# A nanobody against retinol binding protein 2

An arginine stands on a loop of retinol binding protein 2, a positive charge right beside a phenylalanine ring. Nearby are a helical face and further loops, some oily and some charged. This is the site our nanobody addresses. Every structure and outcome we discuss is a computational estimate, and none has been measured.

Here is the target: KEQNIFKHWHCCFIVFPPDIDFATRKIAAHLTQTKVIVQNGDKFETKTLSTFRNYEVNFTVGEEFEEFTKGLDNRTIQTLVTWDGDKLVAVQKGEKANRGWKQWIEGDLLHLDIYVEDKVCKQVFKKKP

And here is the starting nanobody: EVQLVESGGGLVQPGGSLRLSCAASGYTFSIDVTGWYRQAPGKGREFVAAIGSNGYIVYADSVKGRFTISRDNSKNTVYLQMNSLRAEDTAVYYCAAFRLFGGFRTYWGQGTQVTVSS

A model of the two together, with the target as the first chain:
Amino acid sequence: KEQNIFKHWHCCFIVFPPDIDFATRKIAAHLTQTKVIVQNGDKFETKTLSTFRNYEVNFTVGEEFEEFTKGLDNRTIQTLVTWDGDKLVAVQKGEKANRGWKQWIEGDLLHLDIYVEDKVCKQVFKKKP
Amino acid sequence: EVQLVESGGGLVQPGGSLRLSCAASGYTFSIDVTGWYRQAPGKGREFVAAIGSNGYIVYADSVKGRFTISRDNSKNTVYLQMNSLRAEDTAVYYCAAFRLFGGFRTYWGQGTQVTVSS
Repeated sequence: KEQNIFKHWHCCFIVFPPDIDFATRKIAAHLTQTKVIVQNGDKFETKTLSTFRNYEVNFTVGEEFEEFTKGLDNRTIQTLVTWDGDKLVAVQKGEKANRGWKQWIEGDLLHLDIYVEDKVCKQVFKKKP
Repeated sequence: EVQLVESGGGLVQPGGSLRLSCAASGYTFSIDVTGWYRQAPGKGREFVAAIGSNGYIVYADSVKGRFTISRDNSKNTVYLQMNSLRAEDTAVYYCAAFRLFGGFRTYWGQGTQVTVSS
């Protein structure tokens, strides 16, 4: 029913594909993001906030929706989010193959894996008190 | 997509200055890092300077104190001010842009020649 859990997350560290050079990795470590997640049952309102870009996506688990990746790569995709145990798993159908993400919680850490084709970007966020 | 066009290269005497520009067009708001790389004849491409969308800057040791990277967001342009130029700075300078979040992508310009010669 009504669920009002509001959690702030800080990115603790970012893992990028190994072909990113040292300078780019160093800059990426300073591109911090905050995730705000509001959950009410299977309905999610999510925001990813930073000084350089904000991104919002709202969804209901099990209900496919059209997502426009505004400010990311500006593509129209069809996204379906489902549960796999305690992980949220998204399949993003569009121009790019193997696009999607997984999010899950371990203790006070939020893990996020983002996939596009053969690349994975792994992020970890710490819950804010 | 993103397109990058470099300009401002040329011939300059040692000790002189040049300002390079990298104008970006297309879906530029997805770019997380913009940087300058250079390639001298017979050598591999090497990092020069980069600036993040949050303003964080990294320089190669060889150019610190002589080069300054900056960005004008209203023009989607990143600049490299090169002062106290030396013969070893001679190279083709490439602008590169990286999207890190929302799917990794790289974009490269075609390069602009910088020649430092007496």

Numbering runs sequentially along each chain, not by an antibody scheme. We compare each candidate with the baseline, the best design up to that point.

## The helical face and its surroundings

We begin with p.Val58Phe + p.Phe101Asn, which is computed to be unfavorable. In the baseline, Val58 of CDR2 rests on the target's Ala23, Lys26 and Ile27, while Phe101 of CDR3 lies against its Ile14, Leu31, Phe52 and Gln123. The candidate has no reliable pose. Added bulk may crowd the helix, or asparagine may suit the oily patch poorly; we cannot separate the two.

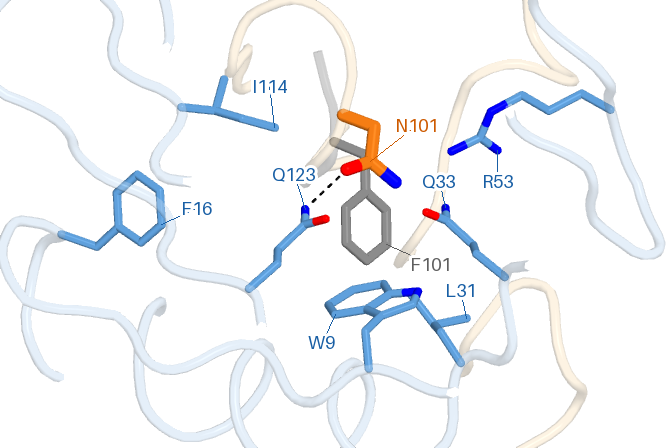
The swap p.Phe101Asn, with the old side chain in gray, the new in orange, and target residues including Phe16, Leu31 and Gln123 in blue. In every panel, a dashed line is a polar contact in that particular model; the text goes by what most predictions agree on, which may be fewer bonds.

Next, p.Ile31Arg + p.Asn54Ser is expected to reduce affinity. Ile31 of CDR1 only grazes the target's Arg53, whereas Asn54 of CDR2 hydrogen-bonds to the backbone of target His30 and leans on Leu31. The new placement is uncertain, but arginine could bring like charges together, and serine may be too short for that bond.

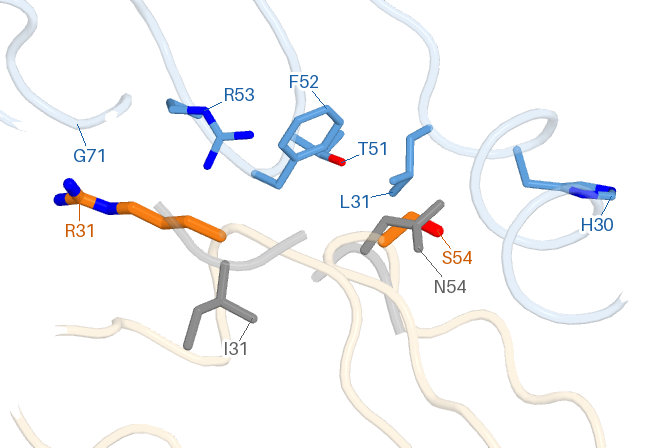
The swaps p.Ile31Arg + p.Asn54Ser, laid onto the baseline pose near target His30, Leu31 and Arg53.

In CDR3, p.Phe104Lys is computed to be unfavorable. The baseline ring sits against the target's Ile20 and Lys119. With no dependable pose for the candidate, we can only infer that trading a nonpolar surface for a positive charge works poorly beside another lysine.

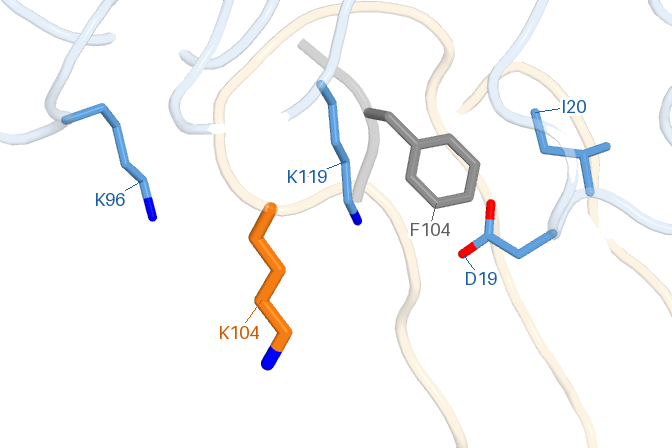
The swap p.Phe104Lys, laid onto the baseline pose near target Ile20, Lys96 and Lys119.

Back in CDR2, p.Tyr56Thr is expected to reduce affinity. Tyrosine covers Ile27 and His30 on the target's helix. The threonine version cannot be placed with confidence, plausibly because so short a side chain cannot span both. We still hold the starting design.

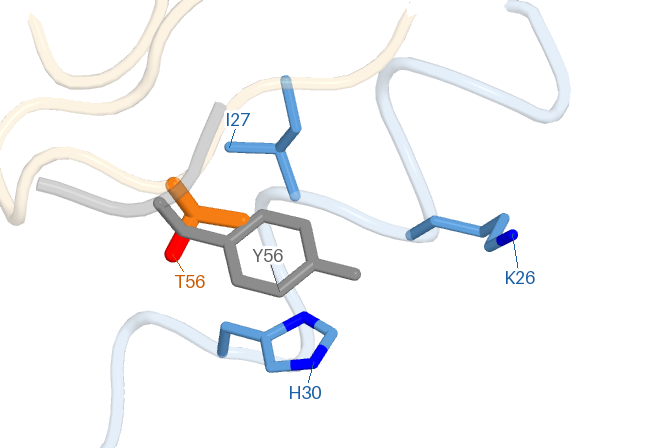
The swap p.Tyr56Thr beside target Lys26, Ile27 and His30.

## CDR1 and the loop bearing the target's Arg53

The swap p.Asp32Ser is computed to be favorable, and it becomes the baseline. Aspartate forms a salt bridge with the target's Arg53; serine merely brushes its Phe52. Elsewhere, the binder's Tyr37 stops packing against target Asp21, and the binder's Arg99 comes near the like charge of target Lys96. These contacts do not explain the gain.

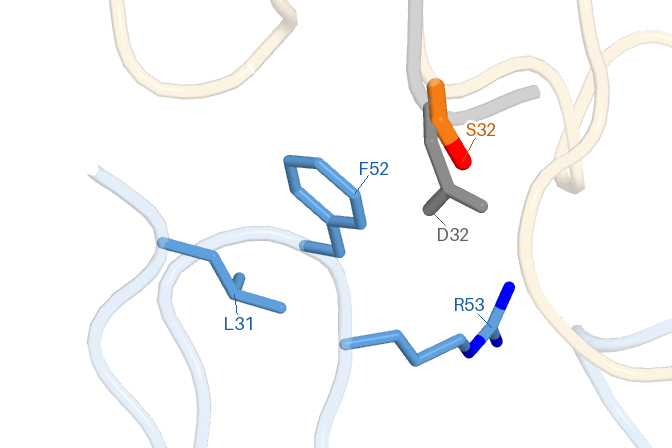
The swap p.Asp32Ser beside target Leu31, Phe52 and Arg53.

On this baseline, p.Phe29Ser is expected to reduce affinity, so we leave it behind. The CDR1 ring has only glancing contact with the target's Arg53 and Gly71, and the serine candidate finds no convincing pose. Such light contact offers little explanation.

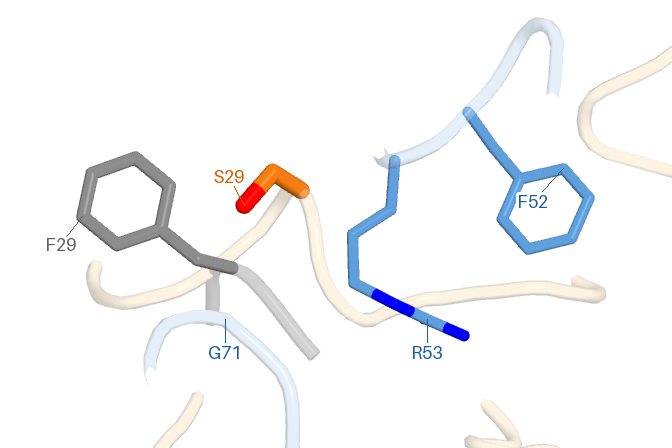
The swap p.Phe29Ser near target Phe52, Arg53 and Gly71.

Two positions along, p.Ile31Ala is computed to be strongly unfavorable. Ile31 has no consistent contact with the target here, yet the alanine version has no trustworthy pose. Perhaps the isoleucine supports the shape of CDR1, something target contacts would not reveal.

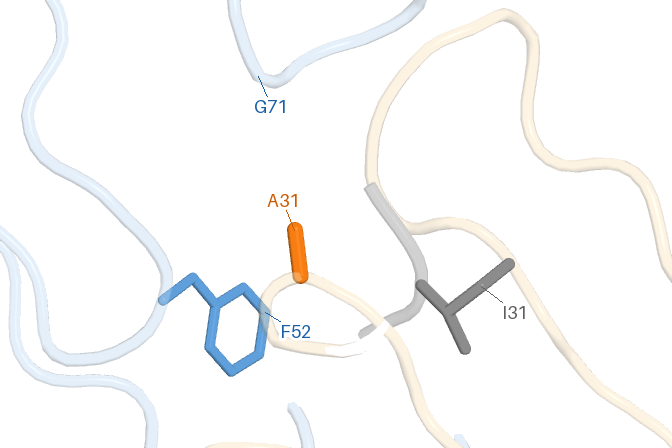
The swap p.Ile31Ala, laid onto the baseline pose near target Phe52 and Gly71.

## Around the target's Asp73

Now p.Ser32Asp + p.Arg99Phe is expected to enhance affinity, and we carry both swaps forward. Asp32 restores the salt bridge to target Arg53. In CDR3, Arg99 lies against the target's Asp73 but also close to its Lys96; phenylalanine removes that like-charge pairing and just reaches target Leu72. The binder's Phe104 gains packing on target Val116 and Cys121, and its Arg105 on Asp73.

We cannot apportion this step between the swaps. But the candidate differs from the start only at position 99, so Phe99 is itself a predicted gain over the original design, possibly by easing charge crowding.

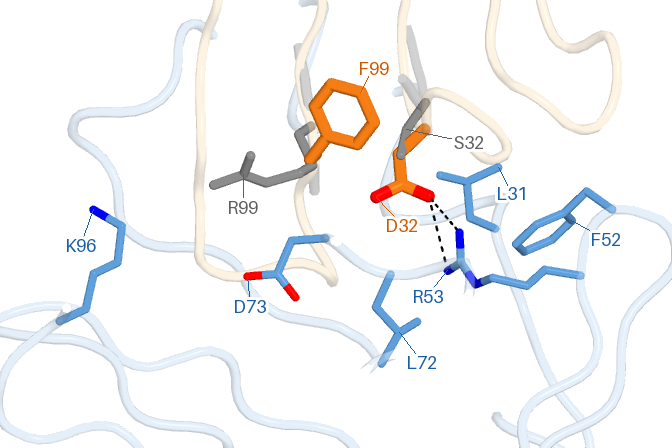
The swaps p.Ser32Asp + p.Arg99Phe near target Arg53, Leu72, Asp73 and Lys96.

With p.Tyr56His + p.Arg105Gln, affinity is expected to fall sharply. Tyr56 still covers target Ile27 and His30. Arg105 of CDR3 makes salt bridges to the target's Asp73 and Glu95, despite the target's Arg75, Lys96 and Arg99 nearby. No secure pose emerges. Neutral glutamine cannot keep those bridges, and histidine offers a smaller, more polar ring, so either could be responsible.

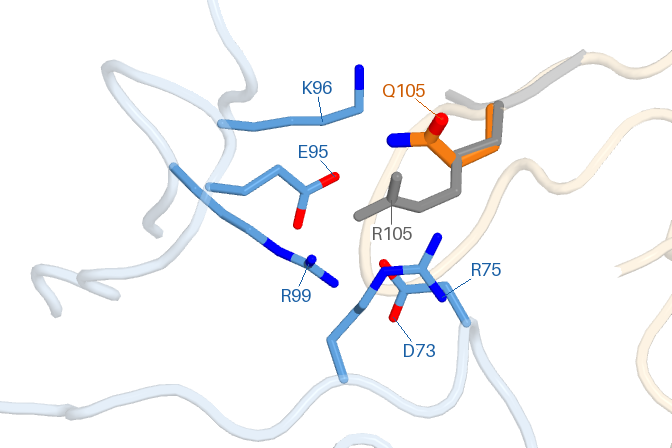
The swap p.Arg105Gln, laid onto the baseline pose among target Asp73, Arg75, Glu95 and Lys96.

The pair p.Ser30Met + p.Val58Ile is computed to be highly unfavorable. Ser30 of CDR1 skims the target's Phe52, Arg53 and Gly71, and Val58 sits on the helix as before. Both replacements are larger, so crowding is plausible, though the pose is too uncertain to locate it. Our baseline stands.

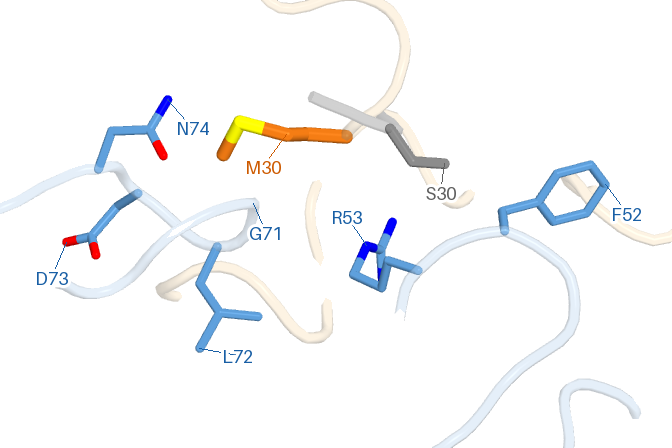
The swap p.Ser30Met near target Phe52, Arg53 and Gly71.

We return to p.Phe29Ser, which on the present baseline is computed to be favorable and is kept. Here the ring lies along the target's Gly71, Leu72, Asp73 and Asn74, while serine only grazes Arg53 and Gly71. In exchange, the binder's Phe99 settles against target Asp73 and its Phe101 against Gln33, so the smaller residue may let CDR3 seat differently. The same swap was unfavorable alongside Ser32 and Arg99: its predicted effect depends on the surrounding sequence.

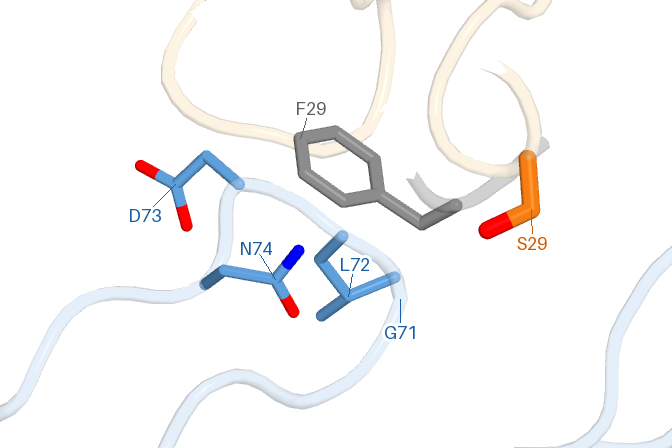
The swap p.Phe29Ser beside target Gly71, Leu72, Asp73 and Asn74.

## Between the target's Phe52 and its helix

In CDR2, p.Ser53Trp is expected to reduce affinity substantially. Serine rests on target Phe52, and tryptophan extends that contact to Leu31 and Thr51. However, the binder's Tyr37 loses its hydrogen bond to target Thr24, and the packing just gained by Phe99 and Phe101 disappears. The large ring seems to win local contact by shifting the rest of the interface.

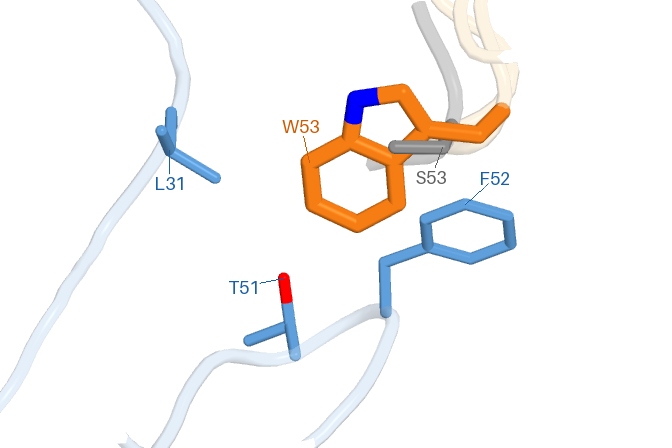
The swap p.Ser53Trp beside target Leu31, Thr51 and Phe52.

The CDR3 swap p.Gly102Pro is computed to be markedly unfavorable. Glycine lightly meets the target's Leu72, Asp73 and Arg99; proline presses on its Tyr55 and Leu72. Other contacts appear, including a backbone hydrogen bond from binder Phe101 to target Arg53. Yet Phe101 leaves target Phe52, Phe99 trades Asp73 for Leu72, and the binder's Val33 leaves Thr24. Proline's restricted backbone probably reshapes the loop.

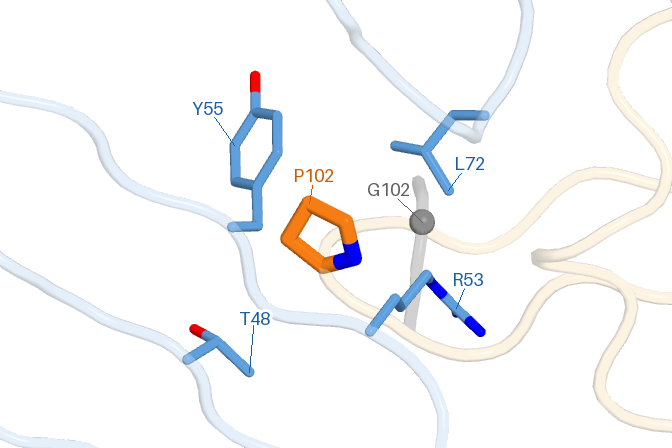
The swap p.Gly102Pro near target Arg53, Tyr55 and Leu72, with the old binder laid onto the new pose.

For p.Gly52Ser + p.Gly103Phe, we expect a large reduction in affinity. Gly52 of CDR2 just meets target Ile27, and Gly103 of CDR3 skirts the target's Asp73, Lys96, Arg99 and Val116. The candidate has no credible placement. Either glycine may supply close clearance or a backbone turn that a side chain disrupts.

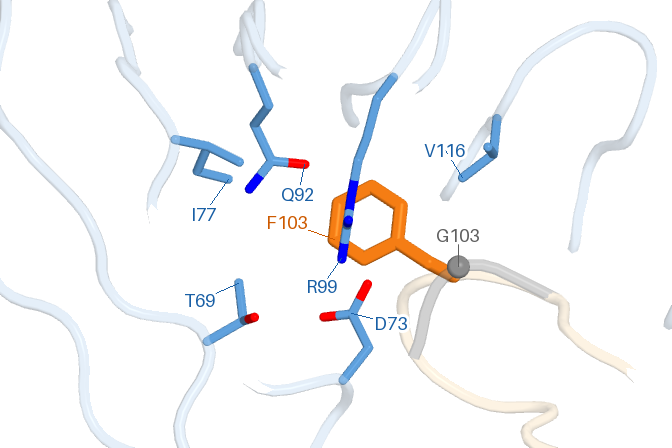
The swap p.Gly103Phe, laid onto the baseline pose near target Asp73, Arg99 and Val116.

In CDR1, p.Val33Leu is computed to be strongly unfavorable. Valine fits against both Thr24 and Ile27 of the target, while leucine keeps only Ile27. The binder also loses Tyr27's packing on target Asn74, Tyr37's hydrogen bond to Thr24 and Phe101's packing on Phe52. Both side chains are hydrophobic, so length and branching are the likely issue.

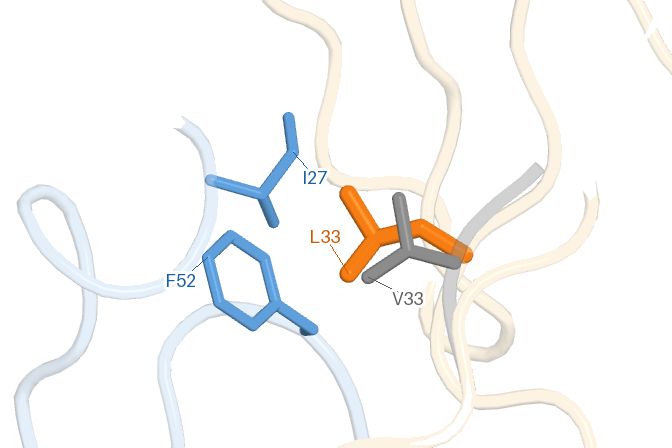
The swap p.Val33Leu near target Ile27 and Phe52, with the old binder laid onto the new pose.

## The interface as a whole

The best design carries p.Phe29Ser + p.Arg99Phe, with position 32 back at aspartate. It is expected to bind much better than the start, although the modelled interface is only moderately confident.

Its sequence is: EVQLVESGGGLVQPGGSLRLSCAASGYTSSIDVTGWYRQAPGKGREFVAAIGSNGYIVYADSVKGRFTISRDNSKNTVYLQMNSLRAEDTAVYYCAAFFLFGGFRTYWGQGTQVTVSS

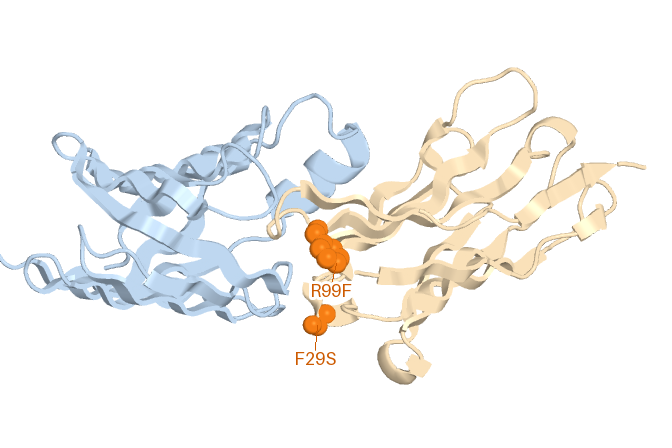
The final complex, with the target in pale blue, the binder in pale orange and the side chains that differ from the start as orange spheres.

So what does this target want? On its helical face, the predictions favor a close fit: compact valines at binder positions 33 and 58, a broad tyrosine at 56, and hydrogen bonds from Tyr37 and Asn54. In CDR3 they favor nonpolar side chains, with Leu100, Phe101 and Phe104 gathered around target Phe16, and phenylalanine over arginine at 99.

At the charged loops, the favored design pairs the binder's Arg105 with target Asp73 and Glu95, and Asp32 with target Arg53, although serine at 32 does better in the starting context. Serine at 29 is favored alongside Asp32 and Phe99.

The predictions argue against extra bulk at binder positions 33 and 53, lysine at 104, proline at 102 and trimming Ile31. More tentatively, since they change only in pairs, they favor keeping Ser30, Gly52 and Gly103 small. A swap that adds contacts locally can still be computed to be unfavorable when contacts elsewhere give way.